Interviewer: The target is a glyoxalase-related protein from an unclassified Devosia, possibly just one domain of it: MHSFLDAKQMARALRQGLADRQLELSHSDCLELVALQFGFADWNRLAARINAEAQPPALPPGWTLTGIGRGNAYRAGLDPDLPGAMHVASTSPNDIVDVDEFGGLMRTIPAAPWRGKTVRLGAELMGKAVERGAIWLKLDAADGRPINVANTPARGDFGWTGREVVMAVPETAALIRYGLQLAGGGEIWARGFRLEEAAGN

The starting binder is a nanobody, numbered sequentially like the target: QVQLVESGGGLVQVGGSLRLSCVVSGSFNGPQEIGWYRQAPGKRREMVADIWSDDTTYYAGSVKGRFTISRDNAKKTSYLQMNNVKPEDTGVYYCRLFLDGSYWGQGTQVTVSS

Predicted starting complex, target first:
């Protein structure tokens, strides 16, 4: 399977194939021809695009990566093609990922302004072949003990749809943590994260 | 805080039945996604069955029609009914709660003998 990320391999194969047919082109000439096949004006432009795709995604301000596992089974961050959207995707071949692994993005804020209130965490989600995705909300005490956790899970293919998590914040809460996560294969997007006071019981 | 404890494993003959239980404890809101997974020695842990907060169920192809996942929300317990078991069903069975990440039980051994 070949994409423009395989361009150097393709150029080597092209050069060998031409040589087998008594046609000599340099490796650099073959790189230029491969770049043209992918619609780039020259190799330098294709190489720049390859380097850009290899860069870690940018993070929204105040957000950090989350996940458990070995290796880099997930890619997470802002989606450069969808302004304002965060993206988490499996990078494993054929979406085969160890069940212990997950990827995601998290924000942590102080609980103090929310104590005694009920909060509503909202966001819009979009998914492609999602095995197990969610937005989630967690409350931690000052000593790190978890107080409560909830999520709104999603699976499959779906367009932008609103999801909410509602939770009462007790006086003992020190931190509110929330985020977007993906376990297993697929891709999930989130946008418009907001935390607001809800009318609760 | 969140803890899961599996039970009900043991030795079962080919073609027989066994019921596994997973008791969940700790603080979390409402019904959540609970799944059953299994792991044979030297192999990856694989999904067996899954039940979502709306009671929608999913099964691996290798167990569909033979296994049934269910739960009792009042008891915070999930069940896996294993019918017509086969030698390839041998392994350690784990339950999983999916929240801000995965929470796993310690596992319960199921051994299918001929």
């Amino acid at each position: 399977m070949h994409s423009f990320l395989d361009a150097k391999q393709m150029a080597r194969a092209l050069r060998q194939g031409l040589a087998d047919r008594q046609l000599e082109l340099s490796h650099s000439d073959c790189l230029e021809l491969v770049a043209l096949q992918f619609g780039f004006a020259d190799w330098n432009r294709l190489a720049a695009r390859i380097n850009a795709e290899a860069q870690p995604p940018a993070l929204p301000p105040g957000w950090t990566l989350t996940g458990i596992g070995r290796g880099n089974a997930y890619r997470a961050g802002l989606d450069p093609d969808l302004p304002g959207a965060m993206h988490v995707a499996s990078t494993s071949p054929n979406d085969i990922v160890d069940v212990d692994e997950f990827g995601g993005l998290m924000r942590t804020i102080p609980a103090a302004p929310w104590r005694g209130k009920t909060v509503r965490l909202g966001a819009e989600l979009m998914g492609k072949a999602v095995e197990r995705g969610a937005i989630w909300l967690k409350l931690d005490a000052a000593d790190g003990r978890p107080i409560n956790v909830a999520n709104t899970p999603a699976r499959g293919d779906f367009g932008w749809t609103g999801r909410e998590v509602v939770m009462a914040v007790p006086e003992t809460a020190a931190l509110i943590r929330y985020g977007l996560q993906l376990a297993g294969g697929g891709e999930i997007w989130a946008r418009g994260f907001r935390l607001e006071e809800a009318a609760g019981n | 805080q969140v803890q899961l404890v599996e039970s009900g494993g043991g030795l079962v003959q080919v073609g027989g039945s066994l019921r596994l239980s997973c008791v969940v404890s700790g603080s979390f809101n409402g019904p959540q996604e609970i799944g059953w997974y299994r792991q044979a020695p030297g192999k990856r842990r694989e999904m067996v069955a899954d039940i979502w907060s709306d009671d929608t169920t999913y099964y691996a192809g290798s167990v569909k029609g033979r296994f049934t996942i269910s739960r009792d929300n009042a008891k915070k317990t999930s069940y896996l009914q294993m019918n017509n078991v086969k030698p390839e069903d041998t392994g350690v069975y784990y339950c999983r709660l999916f929240l801000d990440g995965s929470y796993w039980g310690q596992g319960t051994q199921v051994t299918v003998s001929s």

How does it sit?

Designer: The structures and changes in binding here are all predictions, not measurements. The nanobody's CDR1 runs along the target's strand from Ile147 to Val149, while CDR3 lies across neighboring strands. The binder's Glu33 and Asp50 pair with the target's Arg132, and framework residues meet the target's loop around Val99. This design is our first reference.

Interviewer: What does the candidate T56V/F98I do?

Designer: The binder's Thr56 has no steady contact, while Phe98 rests on the target's Arg132, Gly133, Ala134, Gln181 and Ala183. The candidate is predicted to bind far more weakly. No reliable pose emerges. Isoleucine may cover that shallow patch less well than a flat ring, though the substitutions can't be separated.

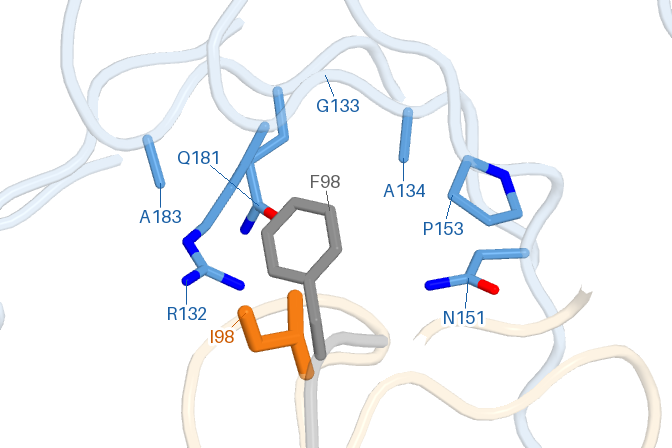
F98I near the target's Arg132, Gly133 and Ala183, with the old side chain gray, the new one orange and target residues blue. Each close-up shows one of several predicted models, with close polar atoms joined by dashes; the description keeps to bonds found in a majority of the models.

Interviewer: And R96W/L99Q?

Designer: The binder's Arg96 sits near a like charge, the target's Arg132, and Leu99 packs against the target's Val149. This pair is expected to reduce affinity sharply. The placement is uncertain, so I can only suggest that tryptophan crowds the site or glutamine weakens a hydrophobic contact.

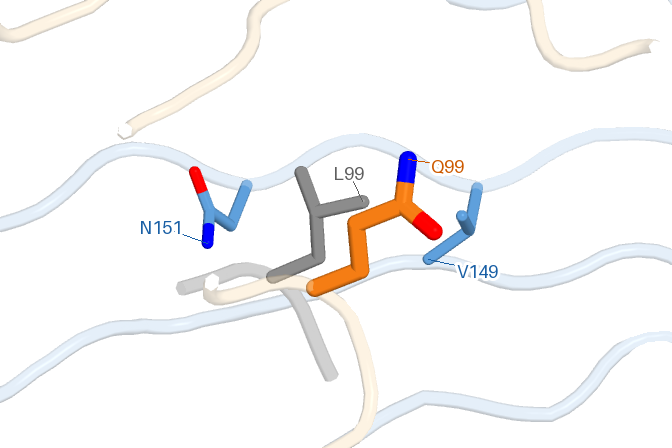
L99Q beside the target's Val149 and Asn151.

Interviewer: What about F98D/L99Y?

Designer: Both old residues pack on the target and hydrogen-bond to its Asn151 through their backbones. The result is a much poorer predicted binder, with no trustworthy pose. Replacing adjacent hydrophobic residues with a short acid and a bulky ring plausibly spoils the fit.

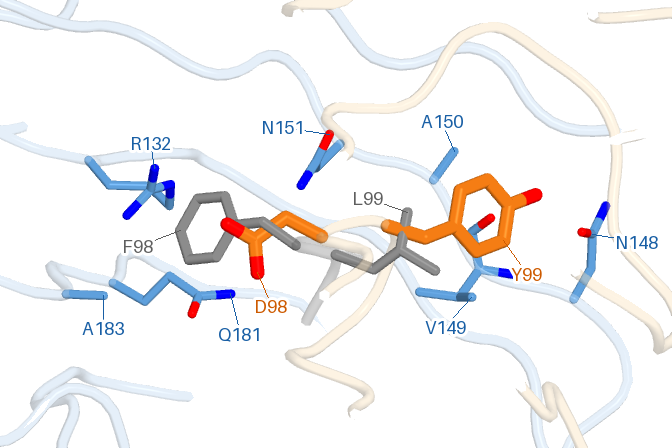
F98D/L99Y overlaid on the reference pose, near the target's Arg132, Val149 and Asn151.

Interviewer: How does F98I/G101R fare?

Designer: Besides Phe98, it replaces Gly101, which grazes the target's Phe102 and Gln181. It is predicted to bind more weakly. Ile98 keeps the backbone bond but packs only on the target's Arg132, and Arg101 leans on the target's Phe102. That new contact apparently can't offset the lost packing.

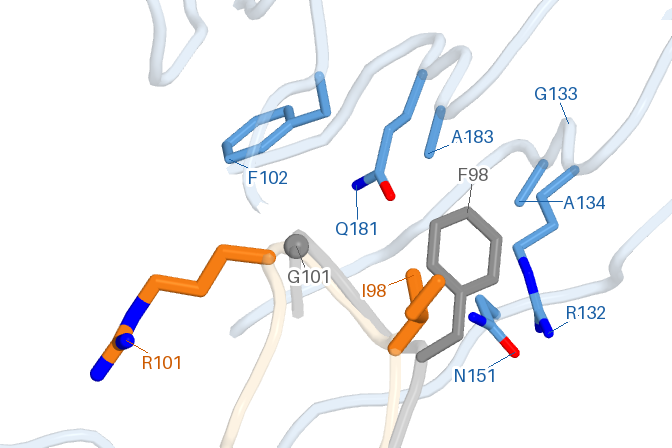
F98I/G101R among the target's Phe102, Arg132 and Gln181.

Interviewer: What happens with N29S/T56S?

Designer: The binder's Asn29 hydrogen-bonds to the target's Asn148, Val149 and Val166 and touches Ala150, while Thr56 has no stable partner. These substitutions are expected to enhance affinity, and the candidate becomes the reference. Ser29 bonds to the target's Asn148 through backbone and side chain, and both it and the binder's Ser27 pair with the target's Val149 backbone. Ser56 stays uninvolved. A smaller residue at 29 may let CDR1 settle against the strand, though its effect isn't isolated.

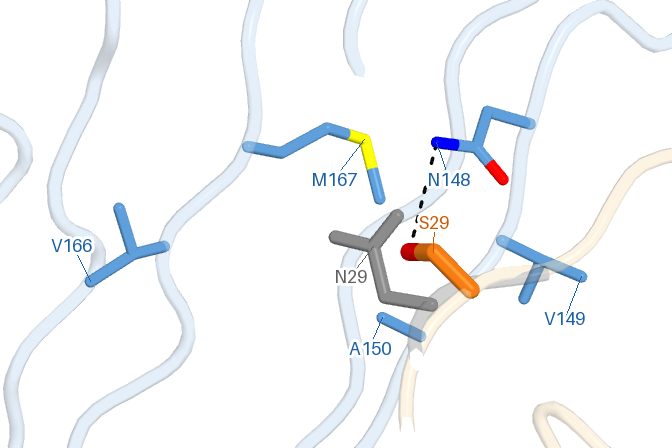
N29S alongside the target's Asn148, Val149 and Ala150.

Interviewer: And Y58L/D100S?

Designer: The binder's Tyr58 now only brushes the target's Arg155. Its Asp100 packs on the target's Trp136 and Val149, forms a salt bridge with Lys138 and bonds to Gln181. This candidate is a poorer predicted binder. Leu58 remains marginal and Ser100 touches only the target's Trp136, so the losses at 100 are the likelier cause.

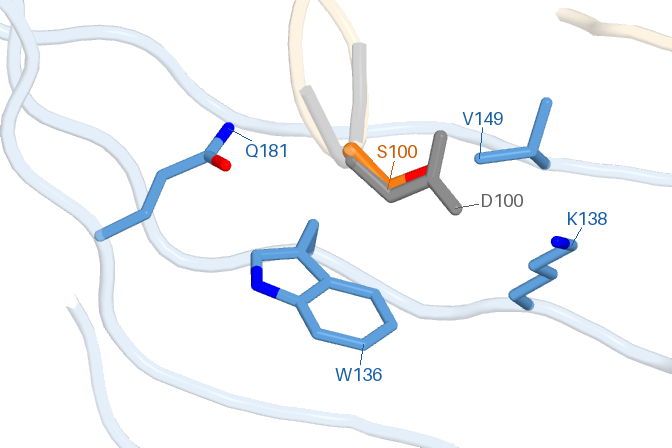
D100S near the target's Trp136, Lys138 and Val149.

Interviewer: What comes of S29R/F98L?

Designer: Ser29 ties CDR1 to the target's strand, and Phe98 covers the patch around the target's Gly133. The variant is predicted to bind much more weakly. Its position is unresolved, perhaps because two anchors are disturbed at once.

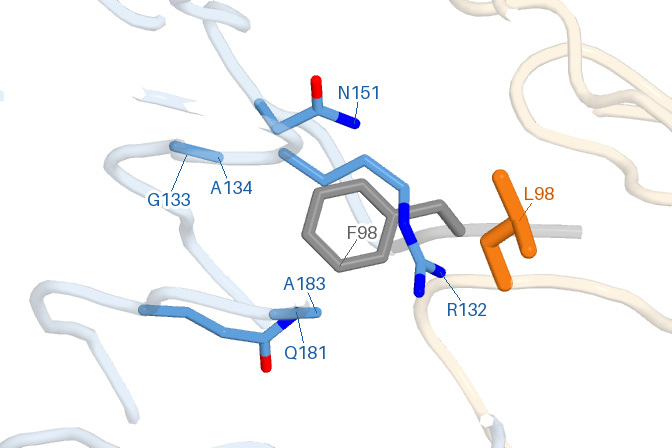
F98L by the target's Arg132, Gly133 and Ala183.

Interviewer: How about E33Q/F98E?

Designer: Along with Phe98, this replaces Glu33, which pairs with the target's Arg132 and Arg155. Predicted affinity is about unchanged, so the reference stays. Gln33 makes only glancing contact, but Glu98 forms a salt bridge with the target's Arg132 and a hydrogen bond with its Gln181. In effect the acid moves, and its new bonds may compensate for the missing ring.

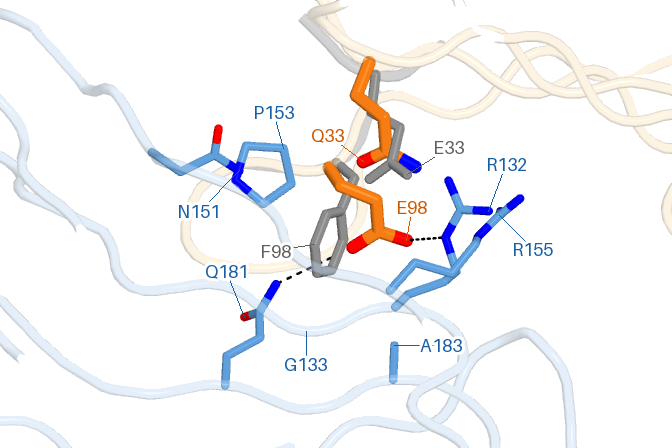
E33Q/F98E near the target's Arg132, Arg155 and Gln181.

Interviewer: And E33D/D100Y?

Designer: The binder's Glu33 holds those two arginines, and its Asp100 holds the target's Lys138. The candidate is predicted to bind more tightly and is carried forward. Asp33 hardly reaches the target, and CDR1 loses some hydrogen bonds. But Tyr100 packs on the target's Phe102, Trp136 and Lys138 and hydrogen-bonds to Thr66. A ring filling that aromatic corner seems to outweigh the lost salt bridges, though both substitutions could contribute.

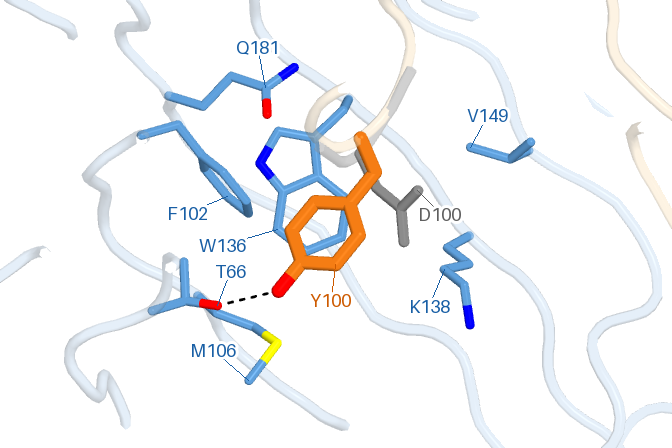
D100Y amid the target's Thr66, Phe102, Trp136 and Lys138.

Interviewer: What does D33P/G101Y do?

Designer: Asp33 lightly touches the target's Arg132 and Pro153, and Gly101 bonds through its backbone to the target's Gln181. The pair is expected to reduce affinity greatly. The binder shifts, Tyr101 meets the target's Lys138 and Pro146, and CDR1 loses backbone bonds to the strand. Proline's rigidity or tyrosine's bulk could be forcing the move.

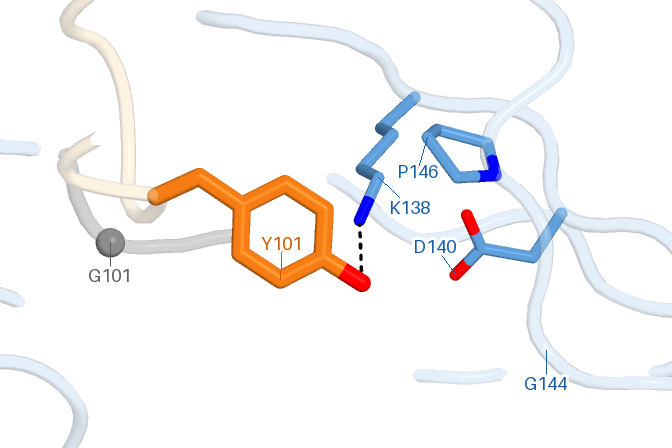
G101Y near the target's Lys138 and Pro146, with the reference binder overlaid on the candidate's pose.

Interviewer: And S29H/F98V?

Designer: Ser29 pairs with the target's Val149 backbone, and Phe98 still spans the target's Arg132, Gly133, Gln181 and Ala183. This is a far poorer predicted binder, without a dependable pose. Histidine may be too large for its place, and valine too small.

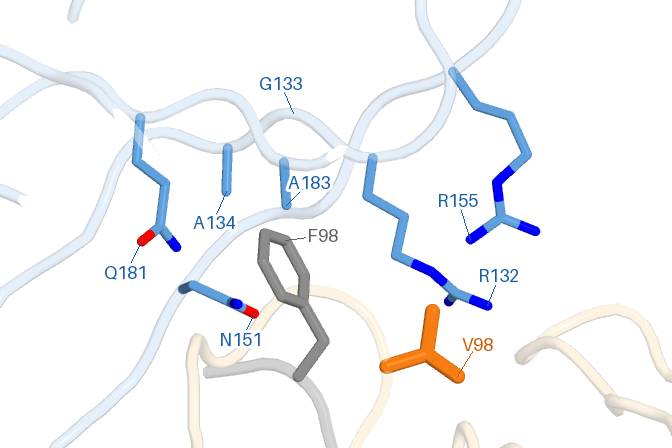
F98V overlaid on the reference pose, near the target's Arg132, Gly133 and Gln181.

Interviewer: What about R96Q/Y100T?

Designer: Arg96 now packs on the target's Arg132 and bonds to the target's Val99 backbone, while Tyr100 fills the aromatic corner. The candidate is predicted to bind more weakly. Gln96 hydrogen-bonds to the target's Arg132, but Thr100 reaches only its Trp136. Any relief of charge repulsion seems too small to repay the lost contacts.

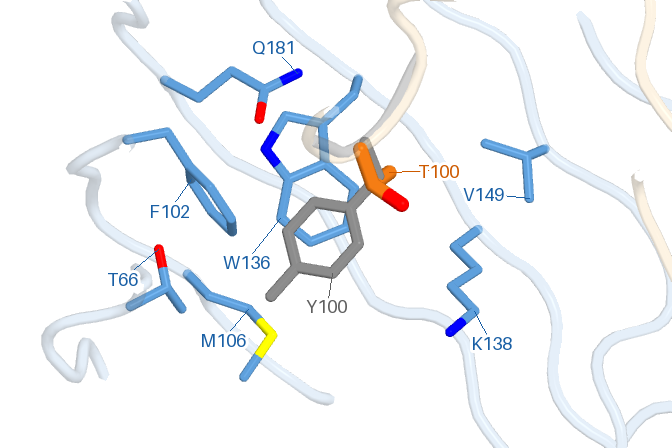
Y100T near the target's Thr66, Phe102 and Trp136.

Interviewer: How does D54Y/Y58K turn out?

Designer: Neither Asp54 nor Tyr58, both in CDR2, has a lasting target contact here. Replacing them is expected to enhance affinity, giving a new reference. The new residues make no lasting contact either. Elsewhere, Ser29 regains its bonds to the target's Asn148 and Asp33 pairs with the target's Arg132, while some packing is lost. The effect may be indirect, and the contacts don't really explain it.

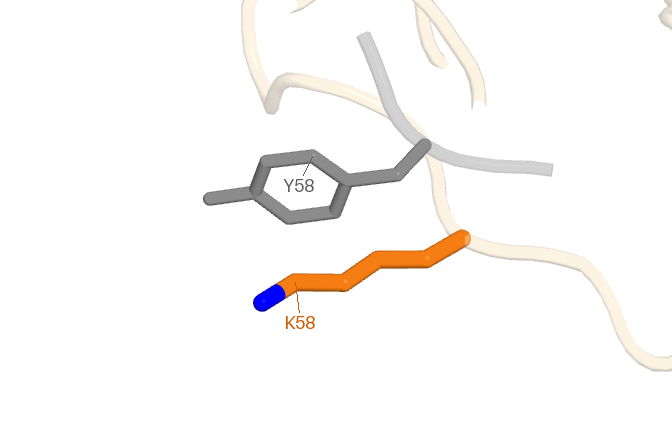
Y58K, with no target residue close enough to be drawn.

Interviewer: And D33E/Y100D, restoring two starting residues?

Designer: Asp33 now pairs with the target's Arg132 and Arg155, and Tyr100 retains its corner. The reversal makes a poorer predicted binder. Glu33 holds both arginines too, and the binder's Asp100 recovers its salt bridge with the target's Lys138 but misses Thr66 and Phe102. With the charge pairs at 33 preserved, losing tyrosine is the likelier cost.

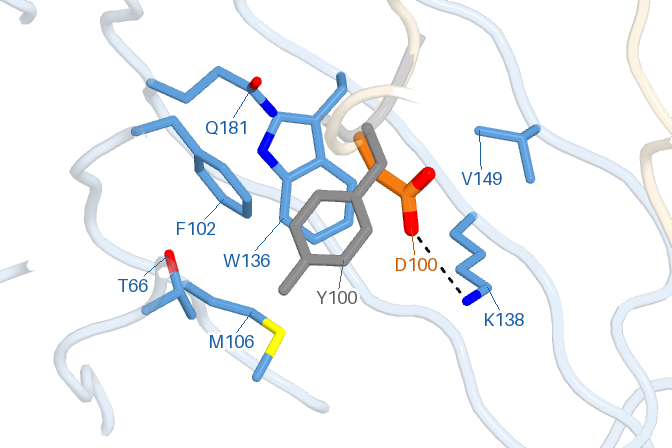
Y100D near the target's Phe102, Trp136 and Lys138.

Interviewer: What happens with S29T/D33Y?

Designer: Ser29 bonds to the target's Asn148 and Val149, and Asp33 bridges the arginines. These substitutions are expected to reduce affinity. Thr29 keeps only the backbone pairing with the target's Val149, and Tyr33 packs on the target's Arg132 without a charge to offer. Either loss could be responsible.

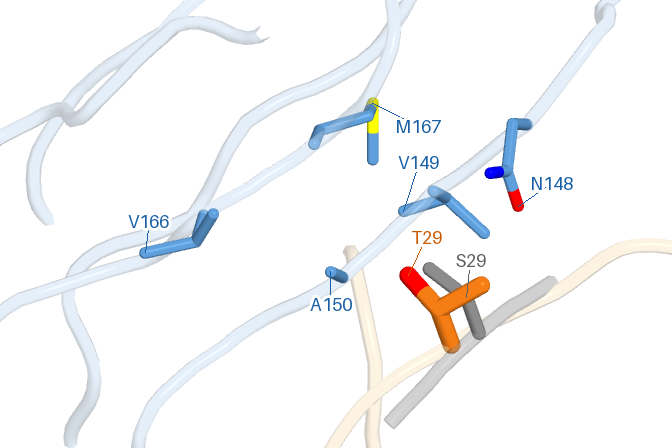
S29T beside the target's Asn148 and Val149.

Interviewer: And F98I/Y100D?

Designer: Those CDR3 rings cover the patches around the target's Gly133 and Trp136. Without them, the nanobody is predicted to bind far more weakly. Its pose moves, Ile98 merely skims the target's Gln181, and the binder's Asp100 makes just the salt bridge to the target's Lys138. Too little packing probably remains to seat the loop.

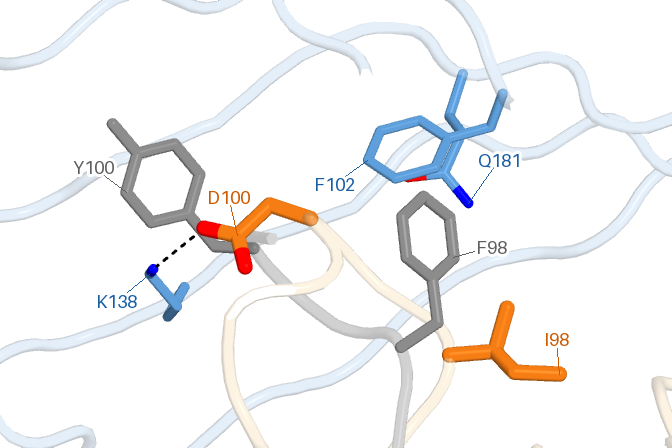
F98I/Y100D near the target's Phe102, Lys138 and Gln181, with the reference binder overlaid on the candidate's pose.

Interviewer: What does S27Y/G101T give?

Designer: Ser27 hydrogen-bonds to the target's Ile147 backbone, and Gly101 to the target's Gln181. It gives a poorer predicted binder. Tyr27 and Thr101 trade those bonds for packing on the target's Ile147 and Phe102, and Tyr100 loses touch with the target's Thr66 and Phe102. A side chain at 101 may be displacing its neighbor.

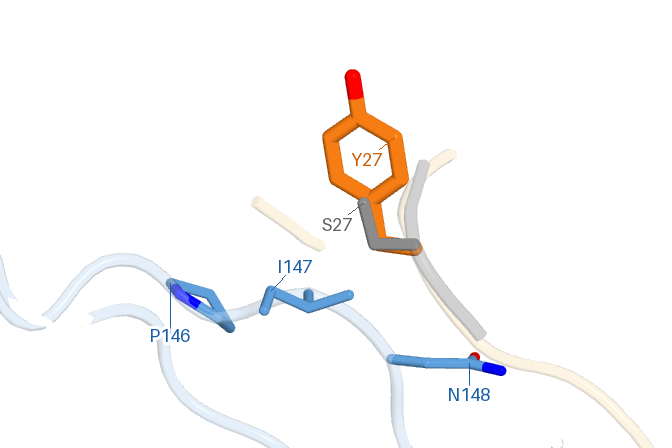
S27Y by the target's Pro146, Ile147 and Asn148.

Interviewer: And F28L/S29R?

Designer: Both old residues bond to the target's Asn148, and Phe28 also packs on its Val149. The pair is expected to reduce affinity. Leu28 scarcely meets the target and Arg29 finds no steady partner, suggesting that CDR1 peels away from the strand.

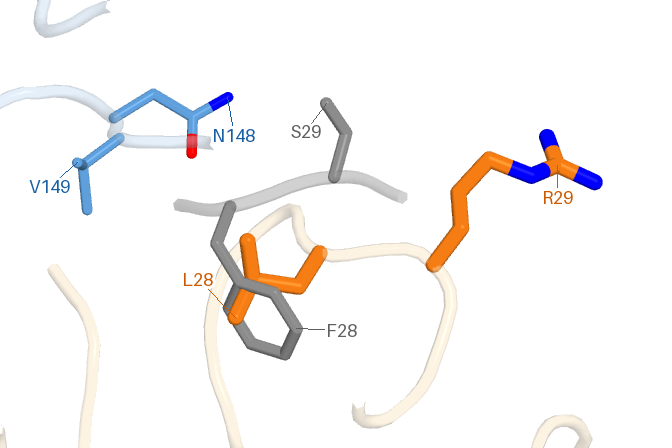
F28L/S29R near the target's Asn148 and Val149, with the reference binder overlaid on the candidate's pose.

Interviewer: Which design is best overall?

Designer: The one carrying N29S/E33D/D54Y/T56S/Y58K/D100Y. It has a confidently modelled interface and is predicted to bind far more tightly than the start. Its sequence is: QVQLVESGGGLVQVGGSLRLSCVVSGSFSGPQDIGWYRQAPGKRREMVADIWSYDSTKYAGSVKGRFTISRDNAKKTSYLQMNNVKPEDTGVYYCRLFLYGSYWGQGTQVTVSS

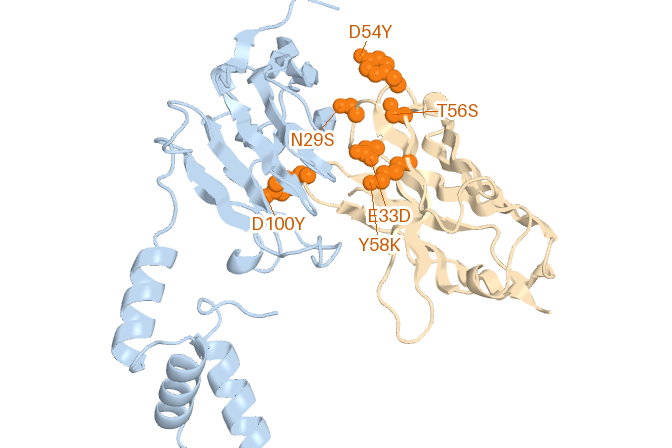
The final complex, with the target pale blue, the binder pale orange and side chains that differ from the start as orange spheres.

Interviewer: So what does this target want from a binder?

Designer: Substitutions came in pairs, so individual preferences are inferences. In CDR3, the predictions favor phenylalanine at 98 over the target's Gly133 and Ala183, leucine at 99 against its Val149, and tyrosine at 100 reaching its Thr66, Phe102 and Trp136, followed by glycine. In CDR1, they favor Ser27, Phe28 and Ser29 lying close along the target's strand. Acids at binder positions 33 and 50 suit the target's Arg132 and Arg155. Tyr54 and Lys58 are favored together, for unclear reasons.

The predictions argue against aliphatic replacements at 98, small polar residues at 100, and added bulk at 29 or 101. Glutamate at 98 breaks even alongside Gln33, which hints that an acid should stay within reach of the target's Arg132.